Side-chain preferences of a minibinder against a MarR family regulator

An arginine on a β-strand stands out at this site, a patch of strands and loops bordered by glutamate-bearing helices. The target is a MarR family DNA-binding transcriptional regulator from Bryocella elongata, possibly a single domain of it, and the binder is a 71-residue helical miniprotein. All structures and effects on binding described here come from calculation rather than experiment.

Target: MIGKAATTRRLTHAVRDLLLAYKATLEEAVRPHGLTLPQLRMLHAVSEQNEVSAATIARLCHVTPQTLQAMLTRAVREGWIVRGTTQRNHRILTVSLTPEGENLLAIGQKAAIEIEDRMWSGVPRKALEETIEILERGTAGVGAPRTEQC

Starting binder: SDQEEFRQLSRELVGVMKRSRDDQLAFDAHKEQRALQKALTSGAISGAEALDRLRRLIAGLAEAVEREQAQ

The predicted pose of the binder on its target:
């Protein structure tokens, strides 16, 4: 017989282990393409908005503006993105994906989907929905708001 | 086909953009390529016109990049 406190502890360990396994597996899947998980997240953020400010990308990626600038500089060098201003908004640095960046994003998204399909194989949709609710309640209970991007 | 050639030239353009040290120049070239793609897809320009304009864009950017690397 395991009490609620012991069960809560086991759940916390299971969530940590799940996240670590997912991240490691996805990172291995995209590493041959020269892509890291933070870079994949950045490419995704850029793709969501065709003309997106660097400040907005930093917020979506949960990184400081300084960290994002280093990531963007590397992505420009690799030919994944372009950055500049438009005549309409010459004060705002704008970022767009190149065709190479779009292709890398698609590869990373496909890898993520394939891994997620394996992780939850045989789990009914209703059970997944209930699990989501439980995890979201736990996040709110920590006192940190859940961001809308999750 | 014109679509296949347009895609190949677009990849060539990206290769030239990567050699540029001028971020704004690369950004503007990319934006023009996107406009050409949109015009070609909608039928606003012919395949021949789209290819000609894309070739001119590549040549102009390559010339600018060569000037950068010479100095």
């Amino acid at each position: 017989m395991i009490g609620k406190a012991a069960t809560t502890r086991r759940l916390t360990h299971a969530v940590r282990d799940l996240l670590l396994a997912y991240k490691a597996t996805l990172e291995e899947a995209v590493r041959p393409h020269g892509l890291t998980l933070p870079q994949l997240r950045m490419l995704h953020a850029v793709s969501e908005q065709n003309e997106v400010s660097a400040a907005t990308i930093a917020r979506l990626c949960h990184v400081t503006p300084q960290t994002l600038q280093a990531m963007l500089t590397r992505a420009v060098r690799e030919g994944w993105i372009v950055r500049g201003t438009t005549q309409r908004n010459h004060r705002i640095l704008t970022v767009s994906l190149t065709p190479e960046g779009e292709n890398l994003l698609a590869i990373g998204q496909k890898a993520a989907i394939e891994i997620e399909d394996r992780m939850w194989s045989g789990v009914p949709r209703k059970a997944l929905e209930e699990t989501i609710e439980i995890l979201e309640r736990g996040t709110a209970g920590v006192g940190a708001p859940r961001t809308e991007q999750c | 086909s014109d679509q296949e050639e347009f895609r190949q030239l677009s990849r060539e353009l990206v290769g030239v953009m990567k050699r540029s040290r001028d971020d704004q120049l690369a950004f503007d070239a990319h934006k023009e390529q996107r406009a050409l793609q949109k015009a070609l897809t909608s039928g606003a320009i012919s395949g021949a016109e789209a290819l000609d304009r894309l070739r001119r864009l590549i040549a102009g950017l390559a010339e600018a990049v060569e000037r950068e690397q010479a100095q």

Each step edits the baseline, the best design so far, and is compared with it. Edits always refer to binder residues.

Step 1. F27L is predicted to be strongly deleterious. In the baseline, F27 on the binder's second helix lies across target V82, R83, G84, T86 and T94. With leucine, no reliable binding mode emerges, suggesting that this stretch needs the broad face of a ring.

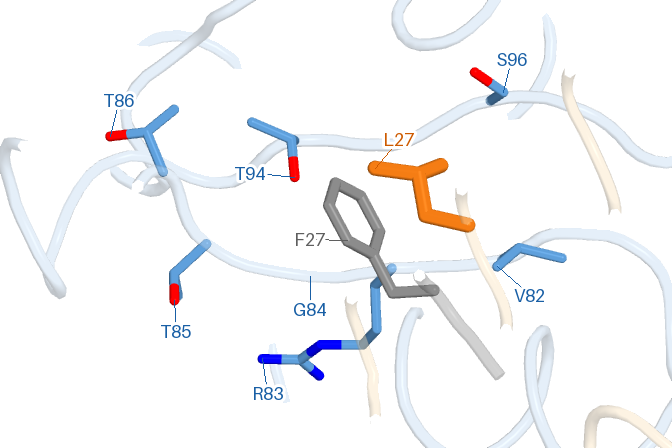
F27L near target V82, G84 and T94, with the old side chain gray, the new one orange and target residues blue. Only one of the repeated predictions is pictured each time, with dashes for its possible hydrogen bonds; the discussion ignores those that don't recur across predictions.

Step 2. K18R + F27I scores far below the baseline. K18, on the first helix, originally rests against target E78 and G79, but the variant cannot be placed with confidence. Isoleucine plausibly shares leucine's shortcoming, although arginine may contribute.

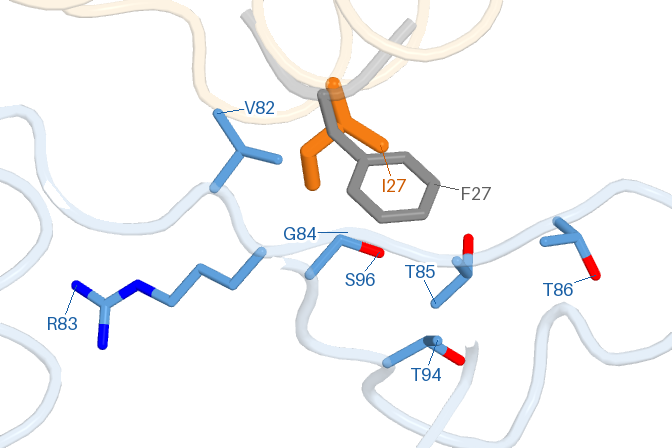
F27I overlaid on the earlier pose, near target V82, G84 and T94.

Step 3. With A26T + R34Q, predicted affinity rises. Position 26 only grazes target V82 before and after. R34 gives up a salt bridge to target E102 and a hydrogen bond to the L97 backbone, leaving glutamine in light contact with N50, S96 and L97. Binder M17 gains packing on V82, and H30 on T98, which may compensate. Neither edit can be credited alone, and both are carried forward.

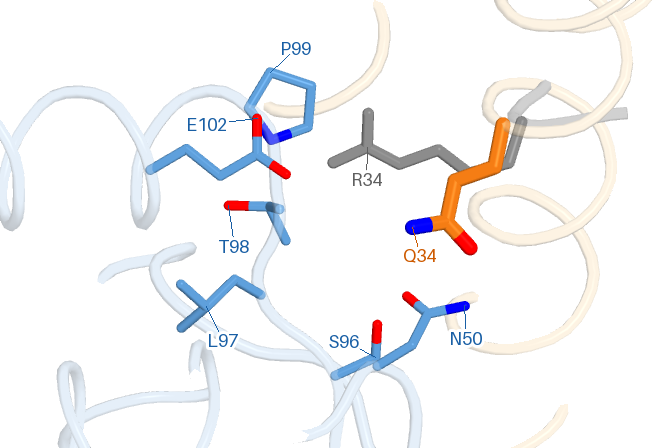
R34Q beside target N50, S96, L97 and E102.

Step 4. K18Y + T26M is expected to be a much weaker binder. Larger side chains replace the lysine at target E78 and G79 and the threonine near V82, and the model finds no dependable arrangement. Either could crowd the interface.

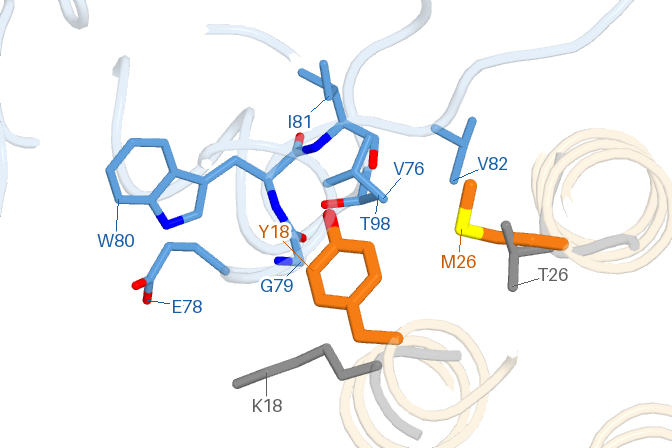
K18Y + T26M superimposed on the earlier pose, near target E78, G79 and V82.

Step 5. V14H is predicted to be neutral. Valine on the first helix touches target G79 and E100, whereas histidine leans on P99. Binder K18 trades packing on E78 for a salt bridge to E100, while the M17 and H30 contacts gained in step 3 disappear. Gains and losses may cancel, and the baseline keeps valine.

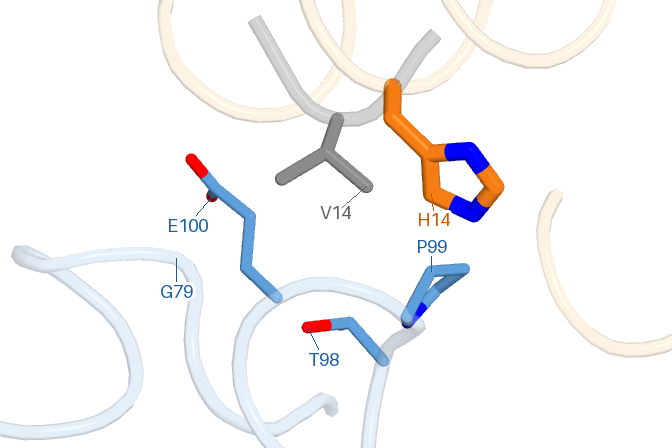
V14H among target G79, T98, P99 and E100.

Step 6. K18W + H30A is predicted to impair binding severely. Baseline H30 sits against target V82 and T98 and hydrogen bonds to S96 and the L97 backbone. Alanine cannot make those side-chain bonds, and tryptophan adds bulk beside E78 and G79. The variant's placement is uncertain, and either edit could be responsible.

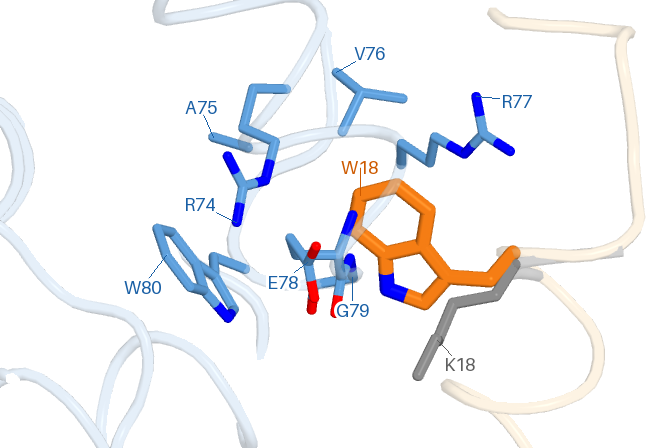
K18W placed on the earlier pose, near target R77, E78 and G79.

Step 7. Predicted affinity falls sharply with D23S. The aspartate, on the second helix, packs against target R83 and forms a salt bridge with it. Serine is shorter and uncharged, and no convincing complex forms, pointing to the charge pair as an anchor.

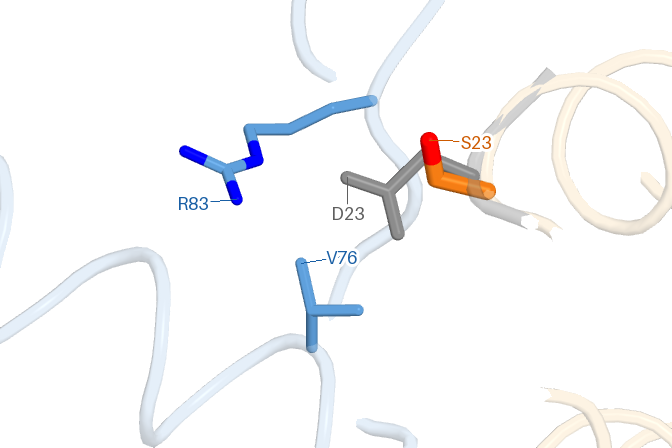
D23S beside target V76 and R83.

Step 8. S10N + Q24I scores well below the baseline, with no trustworthy pose. S10 only brushes target P99, but Q24 rests on G84 and hydrogen bonds to both the backbone and side chain of T85. Isoleucine has no polar group to replace the amide, making it the likelier cause.

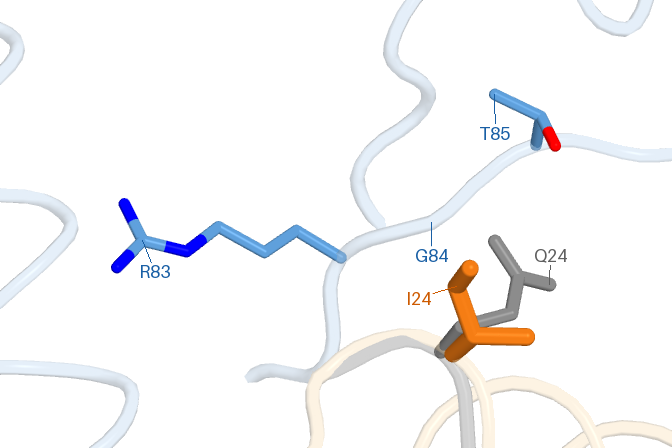
Q24I overlaid on the earlier pose, beside target R83, G84 and T85.

Step 9. V14E + Q34R is predicted to be highly deleterious. The binder no longer settles in a defined position. Arginine replaces a lightly engaged glutamine but was tolerated in the starting design, so suspicion falls on E14, which puts a negative charge where valine touched target E100.

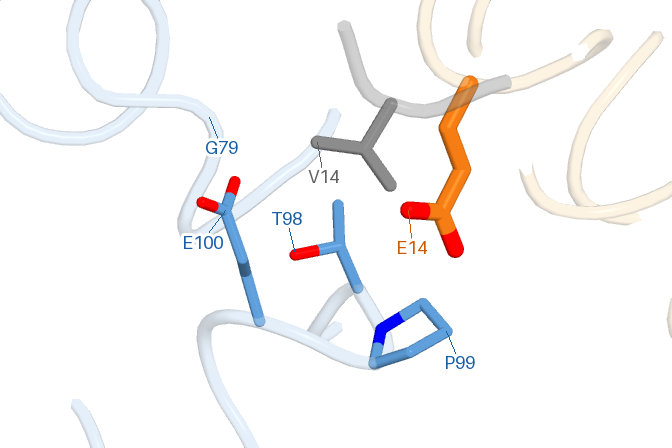
V14E near target G79, P99 and E100.

Step 10. R11Q + K18Y is expected to bind far more weakly, and its pose is unresolved. R11 has no persistent target contact, while tyrosine again displaces the lysine at target E78 and G79. That recurrence implicates position 18, although both edits remove positive charge near an acidic surface.

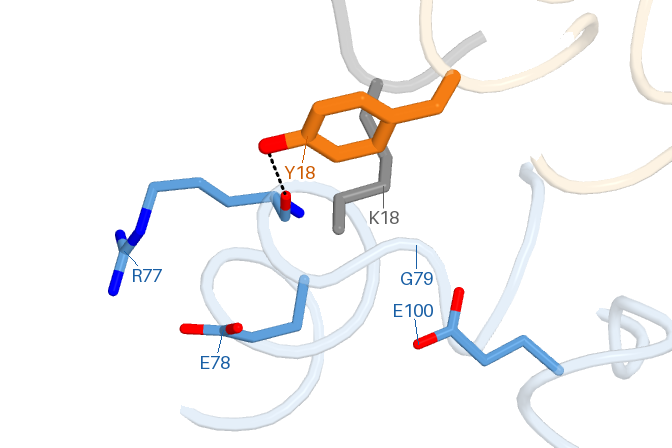
K18Y near target R77, E78, G79 and E100.

Step 11. For K18R + D23P, predicted affinity drops steeply and no clear binding mode remains. Proline removes the carboxylate that pairs with target R83 and may distort the second helix. Given step 7, this could explain the loss, so arginine's effect beside E78 stays unknown.

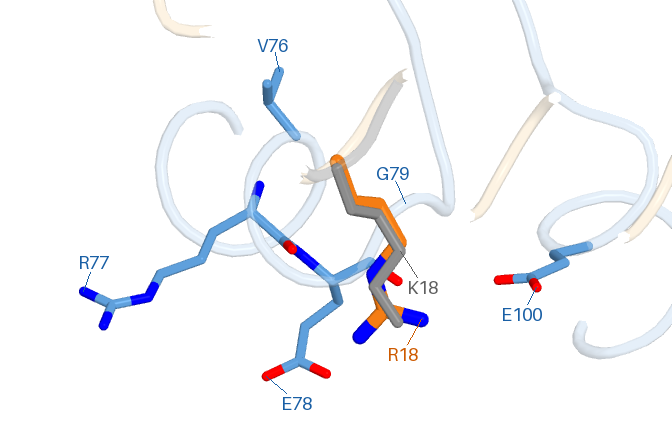
K18R superimposed on the earlier pose, near target E78, G79 and E100.

Step 12. Q33R is predicted to improve binding. Glutamine on the second helix just reaches target P99, whereas arginine packs against it, presumably using its longer aliphatic stem. No new salt bridge appears, and binder M17 loses its packing on V82. R33 joins the baseline.

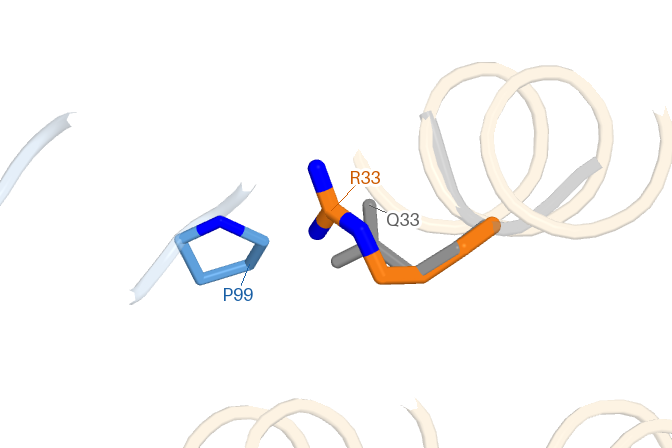
Q33R beside target P99.

Step 13. H30V scores far below the baseline. Valine preserves packing on target V82 and T98 but loses the hydrogen bonds to S96 and the L97 backbone. Binder V14 and K18 also leave G79, and K18 shifts from E78 to a salt bridge with E100. Despite added packing by M17 and T26, a purely nonpolar residue appears insufficient here.

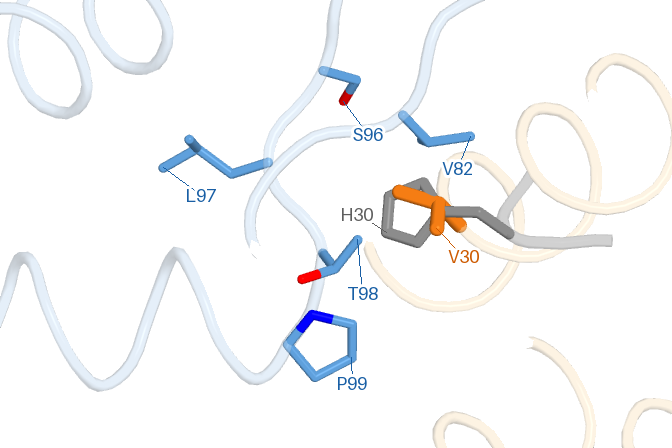
H30V among target V82, S96, L97 and T98.

Step 14. Q24E is predicted to impair binding greatly, leaving the binder's position uncertain. Glutamate has nearly the shape of the glutamine that engages target G84 and T85, but is charged and cannot donate a hydrogen bond. The T85 loop therefore seems to want a neutral amide.

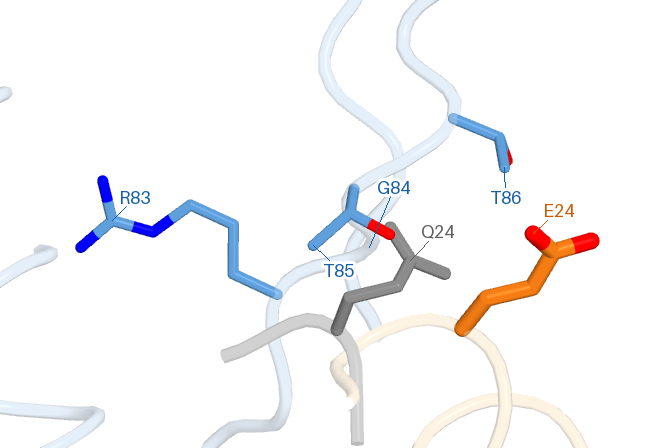
Q24E beside target G84, T85 and T86.

Step 15. M17F + F27L is expected to be a markedly weaker binder. F17 packs on target V82 and T98, where methionine only skimmed V82. L27 keeps most of the ring's neighbours but misses T86, while binder Q24 loses its bond to the T85 side chain and H30 its packing on T98. As in step 1, leucine seems a poor substitute, and the added ring does not rescue it.

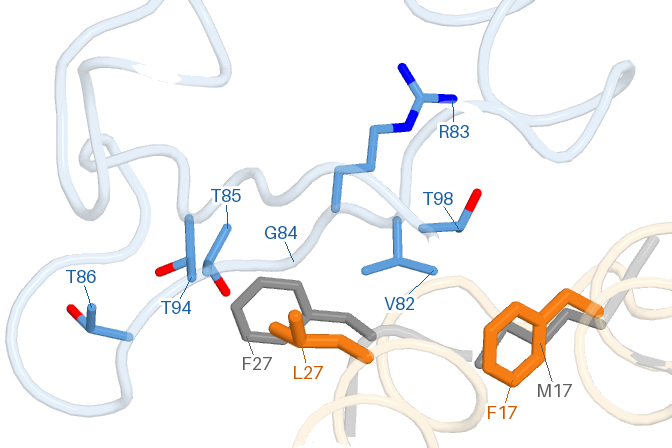
M17F + F27L near target V82, T86, T94 and T98.

Step 16. G15Q + K31R is predicted to be beneficial. Neither old residue holds a steady contact in this baseline, although K31 paired with target E51 in the starting model. Q15 now hydrogen bonds to target E100, and R31 forms a salt bridge with E51 and packs on T86. Binder F27 also reaches T85. Both new side chains plausibly help by reaching flanking glutamates, and they are retained together.

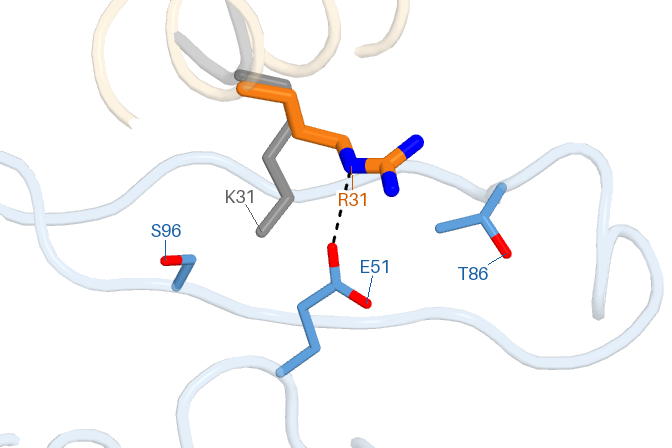
K31R near target E51, T86 and S96.

Step 17. With V14A + Q34D, predicted affinity falls substantially. By now V14 nestles among target G79, T98, P99 and E100, and Q34 hydrogen bonds to N50. Neither shorter replacement keeps a stable contact. The bonds from binder Q15 to E100 and H30 to S96 also vanish, and a new salt bridge from K18 to E100 apparently cannot compensate.

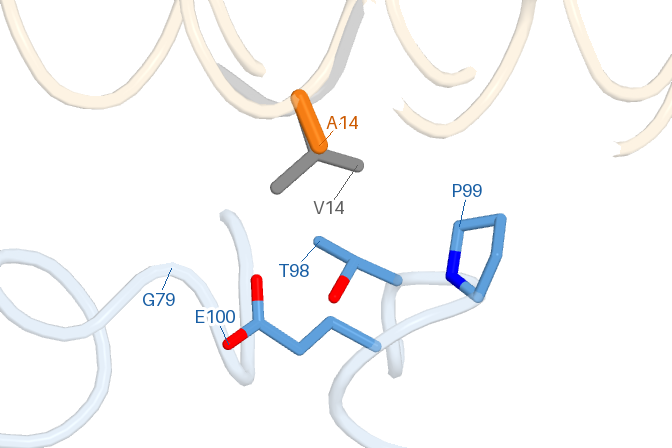
V14A among target G79, T98, P99 and E100.

Step 18. V14L + D28N scores much lower than the baseline. Leucine still touches target G79, T98 and E100 but not P99, while position 28 remains at the fringe of T85. Binder H30 loses its bond to S96, and K18 pairs with E100. These modest changes do not fully explain so large a drop.

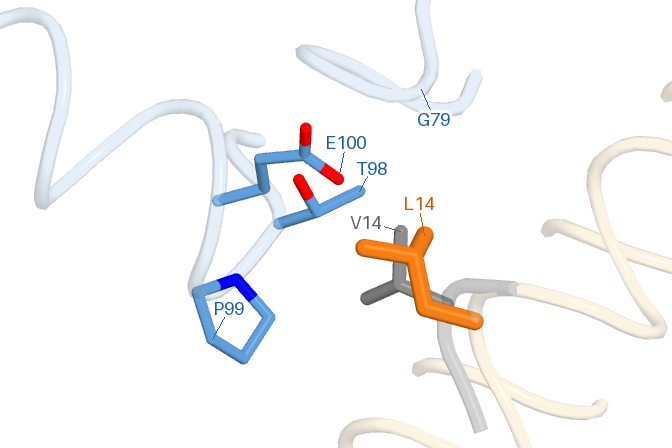
V14L among target G79, T98, P99 and E100.

The best design comes from step 16 and carries G15Q + A26T + K31R + Q33R + R34Q. It scores far above the starting design and has a confidently modelled interface.

Final binder: SDQEEFRQLSRELVQVMKRSRDDQLTFDAHRERQALQKALTSGAISGAEALDRLRRLIAGLAEAVEREQAQ

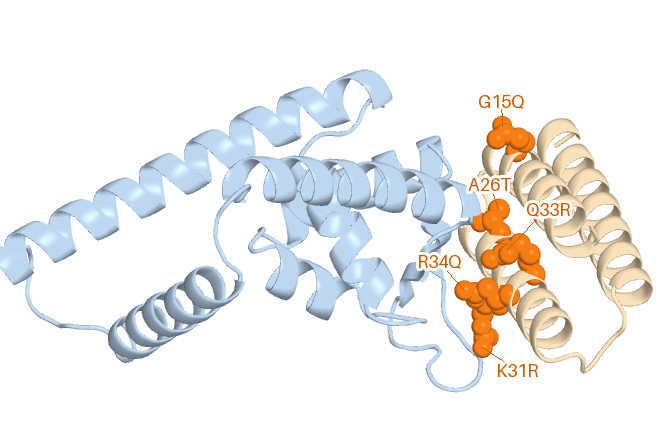
The final complex, with the target pale blue, the binder pale orange and side chains that differ from the start as orange spheres.

For this target, the predictions favor a core on the binder's second helix: an aromatic F27 over the target stretch from V82 to T86 and T94, an acidic D23 against R83, a neutral Q24 amide at T85, and H30 hydrogen bonding to S96 and L97. Single edits at each of these positions bring large predicted losses.

Around that core, the models favor long polar side chains: R33 on target P99 and, with support only from paired edits, Q15 at E100, R31 at E51 and Q34 at N50. On the first helix, valine suits position 14, with histidine about equal when tried. Lysine is the safest choice at 18, although it is never changed alone. The predictions argue against aliphatic replacements for F27 or H30, loss of the charge at 23 and an acid at 24. Less certainly, they disfavor aromatic residues at 18 and alanine, leucine or glutamate at 14.